Designing a minibinder for a viral tail protein

The target is a tail protein from a viral metagenome, possibly a single domain of it.

Target sequence: MAVTKLAGQGRQNGYNTCVIADEGTTSAAVDTEGYGITGLLIPTIDTANLTFTVSNLSDGTFYTVKDMDGSTFTITAGTGAFAVGSDDLSPLFGYRFIKVVSSATQSTAAVTFTFTLKG

Starting binder: NELEKLRQEFKKVEEKDSPENMSPETLMELQDVNHKLMKLFGNEKQRKKLKKAYRAVLEAKSEKDKARAIKRLMKLIEKFMKEAAKEEAKKKHQ

The predicted pose of the binder on its target:
Amino acid sequence: MAVTKLAGQGRQNGYNTCVIADEGTTSAAVDTEGYGITGLLIPTIDTANLTFTVSNLSDGTFYTVKDMDGSTFTITAGTGAFAVGSDDLSPLFGYRFIKVVSSATQSTAAVTFTFTLKG
Amino acid sequence: NELEKLRQEFKKVEEKDSPENMSPETLMELQDVNHKLMKLFGNEKQRKKLKKAYRAVLEAKSEKDKARAIKRLMKLIEKFMKEAAKEEAKKKHQ
Repeated sequence: MAVTKLAGQGRQNGYNTCVIADEGTTSAAVDTEGYGITGLLIPTIDTANLTFTVSNLSDGTFYTVKDMDGSTFTITAGTGAFAVGSDDLSPLFGYRFIKVVSSATQSTAAVTFTFTLKG
Repeated sequence: NELEKLRQEFKKVEEKDSPENMSPETLMELQDVNHKLMKLFGNEKQRKKLKKAYRAVLEAKSEKDKARAIKRLMKLIEKFMKEAAKEEAKKKHQ
């Protein structure tokens, strides 16, 4: 679960992943190791709303991330992979451990989410 | 038509990176192809094999094992796309 650094790439050259297992809804925690989040790569999934829980302790309580309005921070995903840039990911900043939560069971295959990081 | 679009997506993955040096972006695109292929075809044996092949990529513990797992997955995708193309061609001549 260590952050993978991309050799020879310069700035913004790291990533880590988490997986929602086949027949699951909630990923294991991705460890950002204190690096800044620059993006999130979202693959094709069985259509769902993605929400996030966070903690600074791997074995601590994970809390649902809210937008500044008090609404749950949510990204809708389905057919078609896409990227989310850092401007839209600011609700996740400052937390070391992040879980991705799907509103629907991912029954077609395990799905891998990639957090791009800068260190 | 859907199958042909998916074949073109797969060819783009093959052209971008080798299994030995596949970027996270290209690997996500490969996962996308695999996911779509599994949804297109109702053959449970094929889906089970594709799921296992992708799981091997996720569980690989070395870069060498990961590259081998990616290579195996890509070969399996190509095989099943060809089988799907044969089945689709048969149905068009009904």

All structures and binding effects described here are predicted by computer, not measured in a laboratory.

Does p.Asp32Ala give the binder better affinity than the starting design has?

Result: No, predicted affinity is poorer. Asp32, on the binder's second helix, hydrogen-bonds to the side chain and backbone of Thr44 in a target loop. Alanine's methyl group cannot make these bonds, which may be why the mutant has no reliable modelled position on the target.

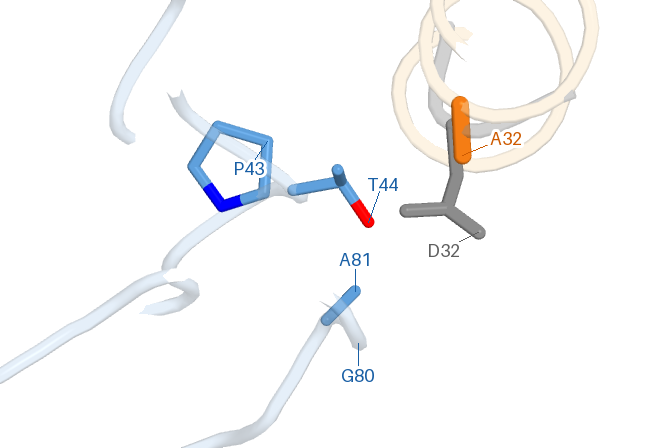
The p.Asp32Ala site by target Pro43, Thr44 and Ala81, with the old side chain gray, the new one orange and target residues blue. The close-ups each come from a single predicted structure, whose polar contacts are dashed; the description keeps to bonds found in a majority of the models.

Is p.Lys36Glu an improvement over the starting design?

Result: No, it is a predicted step backward. Lys36, a turn further along the helix, only grazes the target's Thr44 and Thr79. With its charge reversed, the binder's placement becomes uncertain, a loss these faint contacts do not explain.

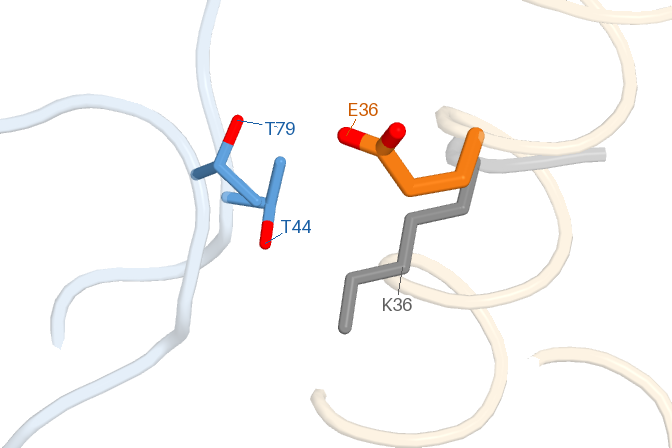
The p.Lys36Glu site with target Thr44 and Thr79.

Does p.Pro24Thr improve recognition of the target?

Result: No, modelled recognition worsens. Pro24, early in the second helix, rests against Tyr15 on a target strand. Proline's rigid ring suits both an aromatic neighbor and the start of a helix. Threonine may serve less well in either role, and the mutant docks unconvincingly.

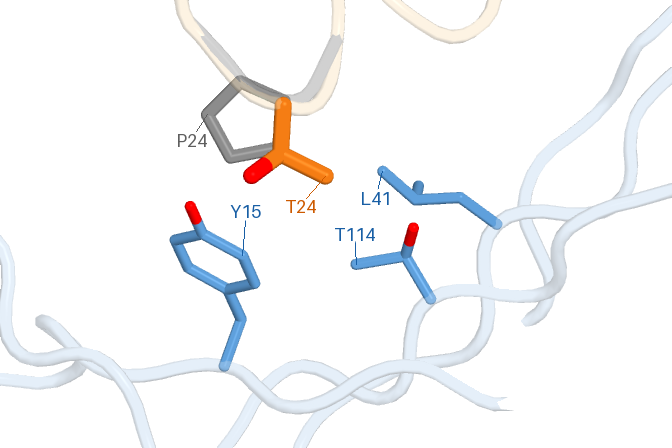
The p.Pro24Thr mutant laid onto the earlier design's pose, near target Tyr15, Leu41 and Thr114.

Does p.Pro24Glu give better affinity?

Result: No, computed affinity is poorer. A flexible, charged side chain is probably a weak substitute for the ring lying against the target's Tyr15, and no clear binding arrangement emerges.

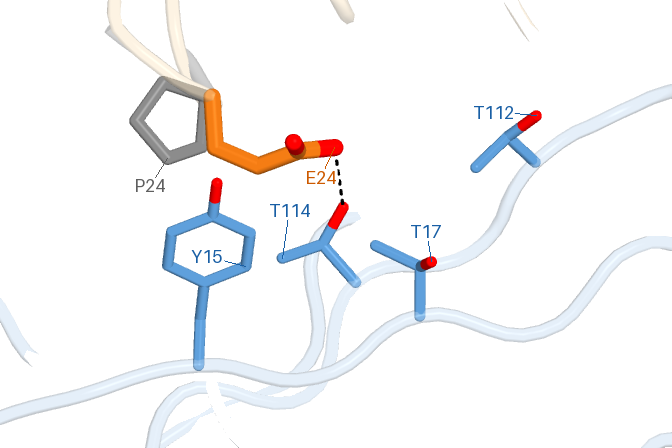
The p.Pro24Glu site with target Tyr15, Thr112 and Thr114.

Is the p.Gln31Leu mutant an improvement?

Result: No, it is expected to bind less well. Gln31, in the second helix, lies against the target's Pro43 and Thr112. Leucine is similar in size but lacks the polar amide, and the mutant cannot be placed reliably. Bulk alone seems insufficient here.

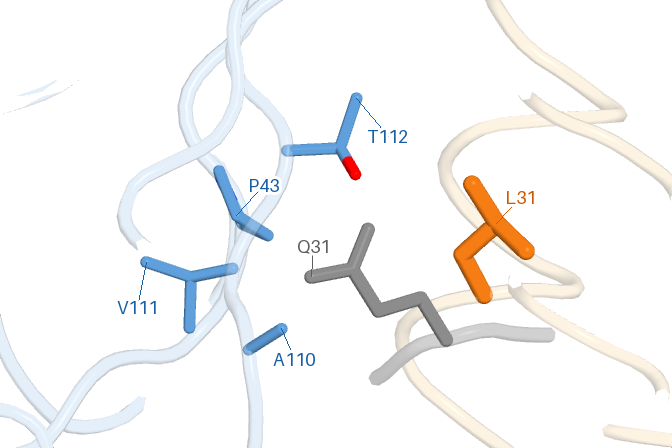
The p.Gln31Leu site with target Pro43, Val111 and Thr112.

Does p.Arg55Ala improve recognition?

Result: Yes, predicted recognition improves, and this becomes the best design so far. Neither arginine nor alanine at this third-helix position touches the target consistently, so contacts do not explain the gain. Removing a charge from a lysine-rich helix might help indirectly.

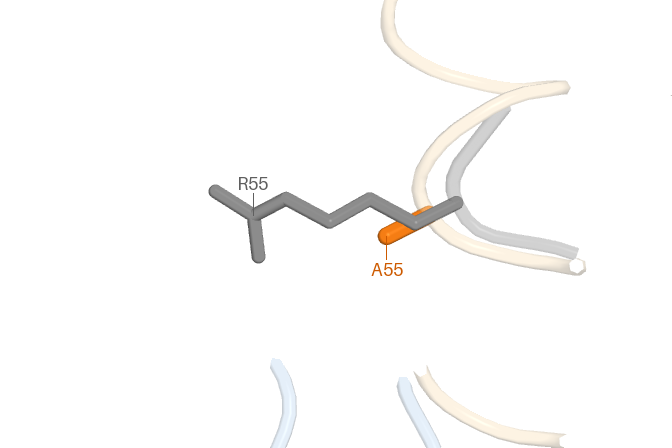
The p.Arg55Ala site, with no target residue close enough to be drawn.

Does p.Lys51Arg give better affinity than the best design so far has?

Result: No, predicted affinity falls. Lys51, on the third helix, forms a salt bridge with the target's Asp22 and a hydrogen bond to its Ser107 backbone. Arginine keeps the charge, yet the mutant's position is uncertain. Its broader tip may fit poorly between these loops.

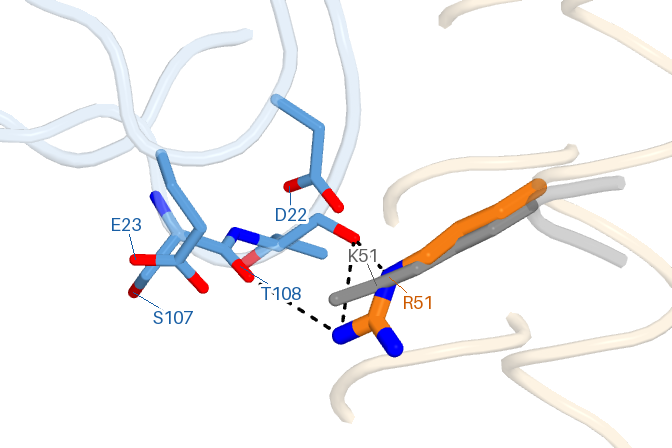
The p.Lys51Arg site with target Asp22, Glu23 and Ser107.

Is p.Pro24Phe an improvement over the best design so far?

Result: No, it is a large predicted step backward. Phenylalanine could in principle stack with the target's Tyr15, but no dependable complex emerges. As with threonine and glutamate, losing proline's compact rigidity is a plausible cause, perhaps compounded here by bulk.

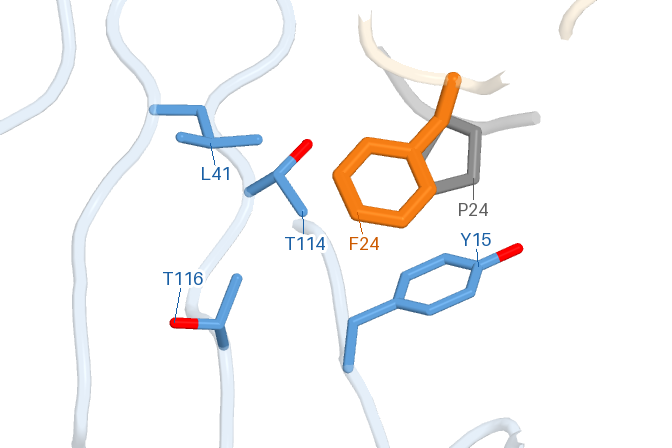
The p.Pro24Phe site with target Tyr15, Leu41 and Thr114.

Does p.Met28Ala improve recognition?

Result: No, computed recognition worsens. Met28 reaches from the second helix across the target's Leu41, Ile42, Pro43 and Ala81. Alanine is probably too short to cover this hydrophobic patch, and the mutant finds no well-defined position.

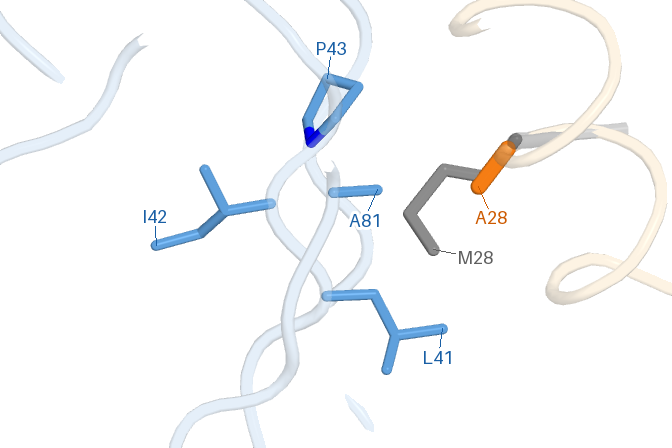
The p.Met28Ala site with target Leu41, Ile42, Pro43 and Ala81.

Do p.Gln31Tyr and p.Tyr54Leu together give better affinity?

Result: No, modelled affinity is poorer. In the best design so far, Gln31 touches the target's Pro43 and Val111 and hydrogen-bonds to its Thr112 backbone. Tyr54, on the third helix, leans on target Ala110 and also bonds to Thr112. The mutant replaces both partners of Thr112 and docks unreliably, but neither change can be blamed individually.

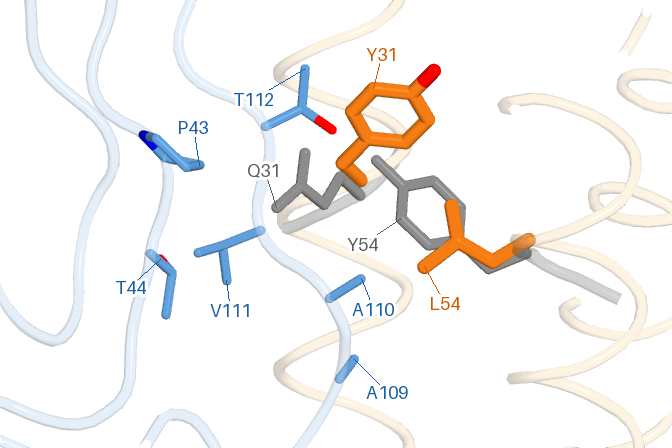
The p.Gln31Tyr and p.Tyr54Leu sites with target Pro43, Ala110, Val111 and Thr112.

Is p.Gln31Ile an improvement?

Result: No, predicted binding is much weaker, with no convincing placement. Like leucine, isoleucine has no side-chain group to bond with the target's Thr112 backbone. The site appears to prefer glutamine's slender reach and amide tip.

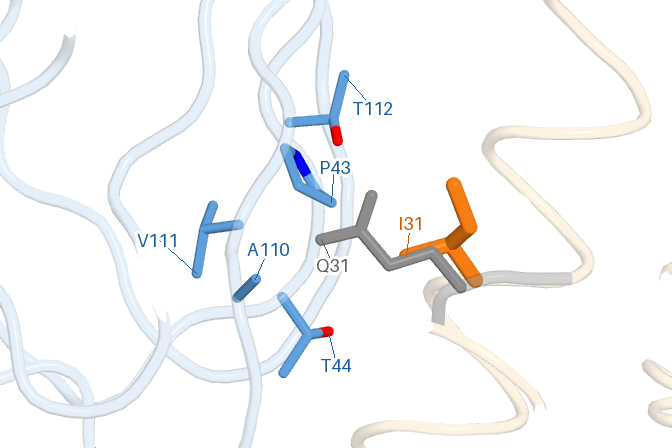
The p.Gln31Ile site with target Pro43, Val111 and Thr112.

Does p.Tyr54Arg improve recognition?

Result: No, predicted recognition worsens sharply, and the docking is uncertain. Arginine can donate hydrogen bonds, but it probably cannot reproduce a ring that rests on the target's Ala110 while holding a hydroxyl at Thr112.

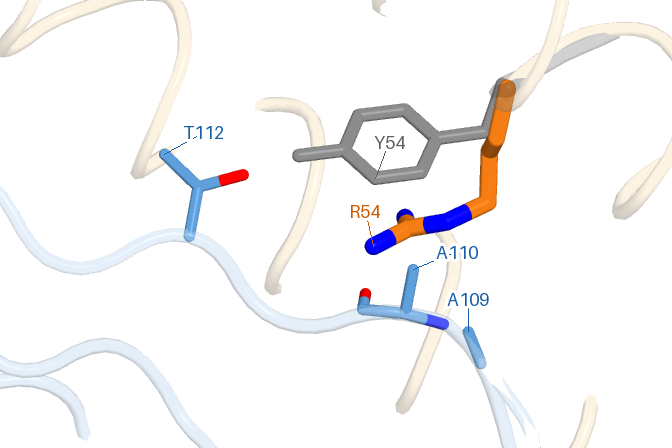
The p.Tyr54Arg mutant laid onto the earlier design's pose, near target Ala109, Ala110 and Thr112.

Does p.Leu58Val give better affinity?

Result: Yes, computed affinity is better, and the change joins p.Arg55Ala. Both leucine and valine at this third-helix position meet Val19 on a target strand. The smaller hydrophobic side chain may fit more comfortably, though the unchanged contact does not establish why.

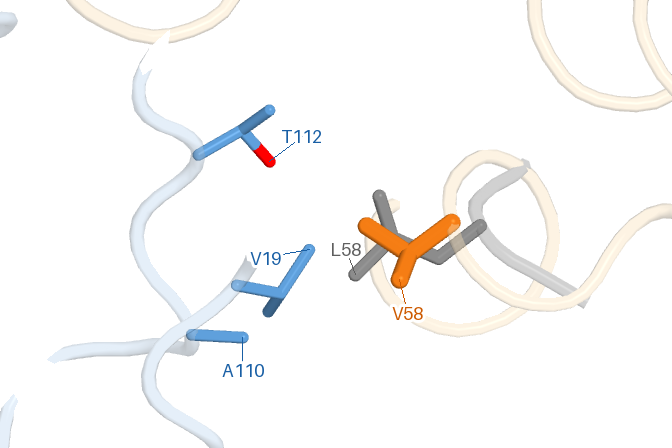
The p.Leu58Val site with target Val19, Ala110 and Thr112.

Is p.Asp32Ser an improvement over the best design so far?

Result: Yes, it is a predicted improvement and is carried forward. Serine retains aspartate's hydrogen bonds to the side chain and backbone of target Thr44, while giving up one to the Ala81 backbone. The binder's His35 also gains a bond to target Asp46. A small hydroxyl seems to satisfy this loop without needing a charge.

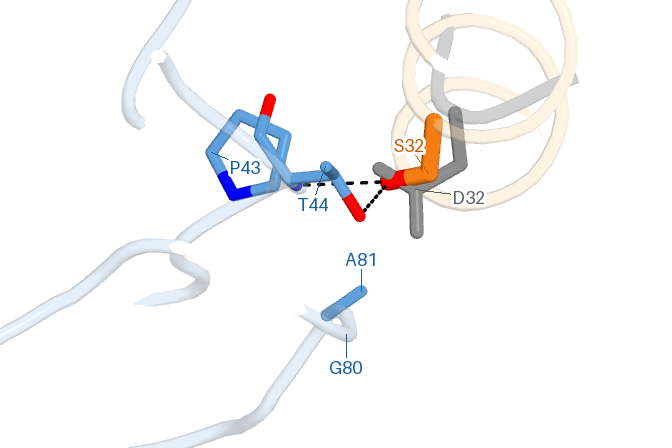
The p.Asp32Ser site with target Pro43, Thr44 and Ala81.

Does p.Glu25Ser improve recognition?

Result: No, modelled recognition worsens. Glu25, in the second helix, lies against the target's Leu41, whereas serine hardly reaches it. The carbon stem of glutamate probably supplies useful nonpolar contact.

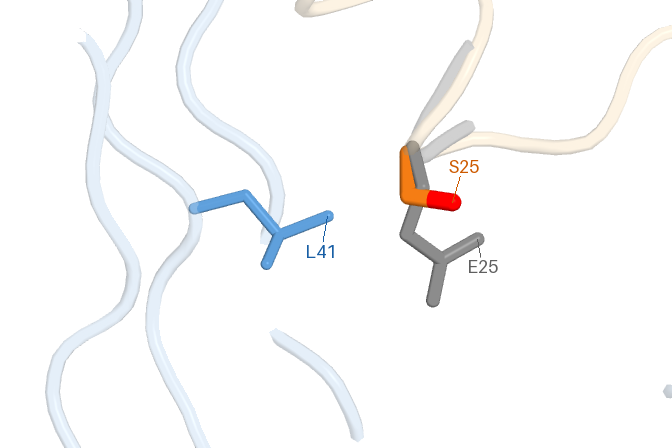
The p.Glu25Ser site with target Leu41.

Does p.Ser32Ala give better affinity?

Result: No, predicted affinity is far poorer. Without the hydroxyl, the bonds to target Thr44 vanish and only a glancing contact remains. The binder's Gln31 also loses its hold on target Thr112. Together with p.Asp32Ala, this suggests that hydrogen bonding at position 32 steadies the neighboring interface.

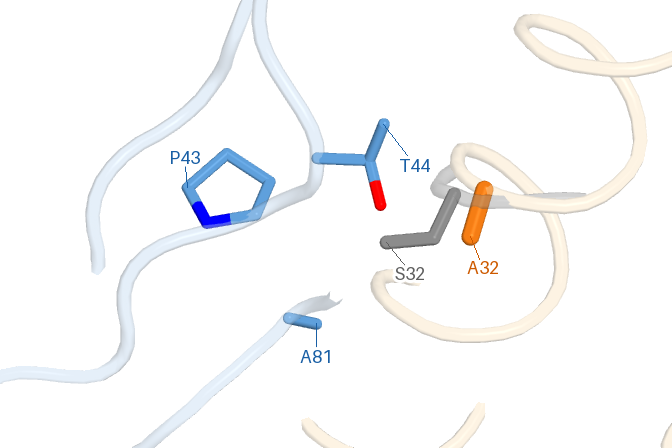
The p.Ser32Ala site with target Pro43, Thr44 and Ala81.

Is the mutant combining p.His35Arg and p.Lys36Glu an improvement?

Result: Yes, it is a predicted improvement, and both changes are kept. His35, on the second helix, sits among the target's Thr44, Ile45, Asp46 and Thr108, hydrogen-bonding to Asp46. The longer, positive Arg35 forms a salt bridge with Asp46 and bonds to target Gln106 and the backbones of Thr44, Ala109 and Ala110. Where Lys36 only brushed target Thr44, Glu36 bonds to it and touches Thr79.

Elsewhere, the binder's Ser32 loses its bond to the side chain of target Thr44 but keeps the backbone bond. Binder Pro24 gains contact with target Thr114, and binder Lys51 shifts from target Thr108 to Ala109. On its own, p.Lys36Glu lowered predicted affinity in the starting design, but the background now differs and p.His35Arg is untested alone, so the credit belongs to the pair.

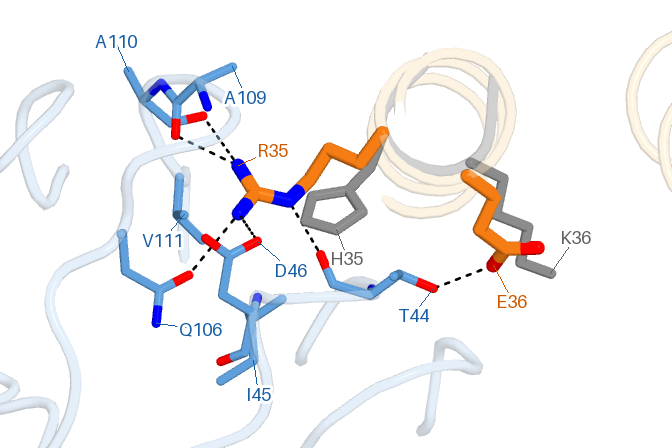
The p.His35Arg and p.Lys36Glu sites with target Thr44, Asp46, Gln106, Ala109 and Ala110.

The best design overall carries p.Asp32Ser, p.His35Arg, p.Lys36Glu, p.Arg55Ala and p.Leu58Val. It has a confidently modelled interface and is predicted to bind far better than the starting design.

Final binder: NELEKLRQEFKKVEEKDSPENMSPETLMELQSVNRELMKLFGNEKQRKKLKKAYAAVVEAKSEKDKARAIKRLMKLIEKFMKEAAKEEAKKKHQ

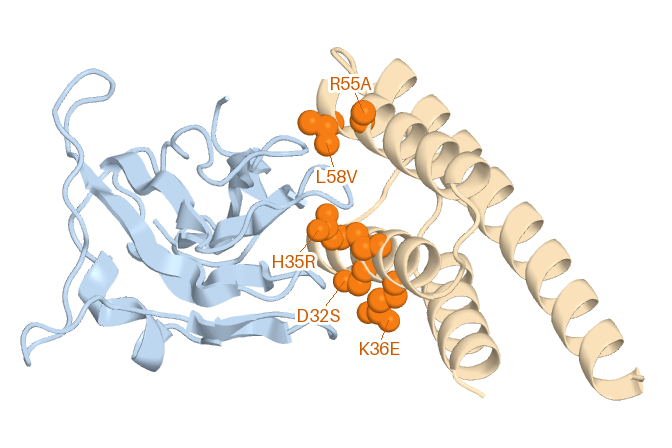
The whole final complex, with the target pale blue, the binder pale orange and side chains that differ from the start as orange spheres.

The predictions favor a binder whose second and third helices combine fitted nonpolar contacts with well-placed hydrogen bonds. The nonpolar contacts come from rigid Pro24 against target Tyr15, a long side chain at 25 against Leu41, Met28 across the Leu41 to Pro43 patch, and compact Val58 against Val19.

On the polar side, they favor Gln31 and Tyr54 as partners for target Thr112, and a small hydrogen-bonding residue at 32, best served by serine, for Thr44. The binder's Arg35 and Glu36 are favored as a pair around the target's Thr44 to Asp46 loop, where binder Lys39 adds a salt bridge to Asp46. Target Asp22 prefers lysine to arginine at binder position 51, and position 55, without steady contact, does better as alanine.

The predictions argue against replacing Pro24, shortening residues 25 or 28, putting leucine or isoleucine at 31, removing the polar group at 32, or exchanging Tyr54 for arginine.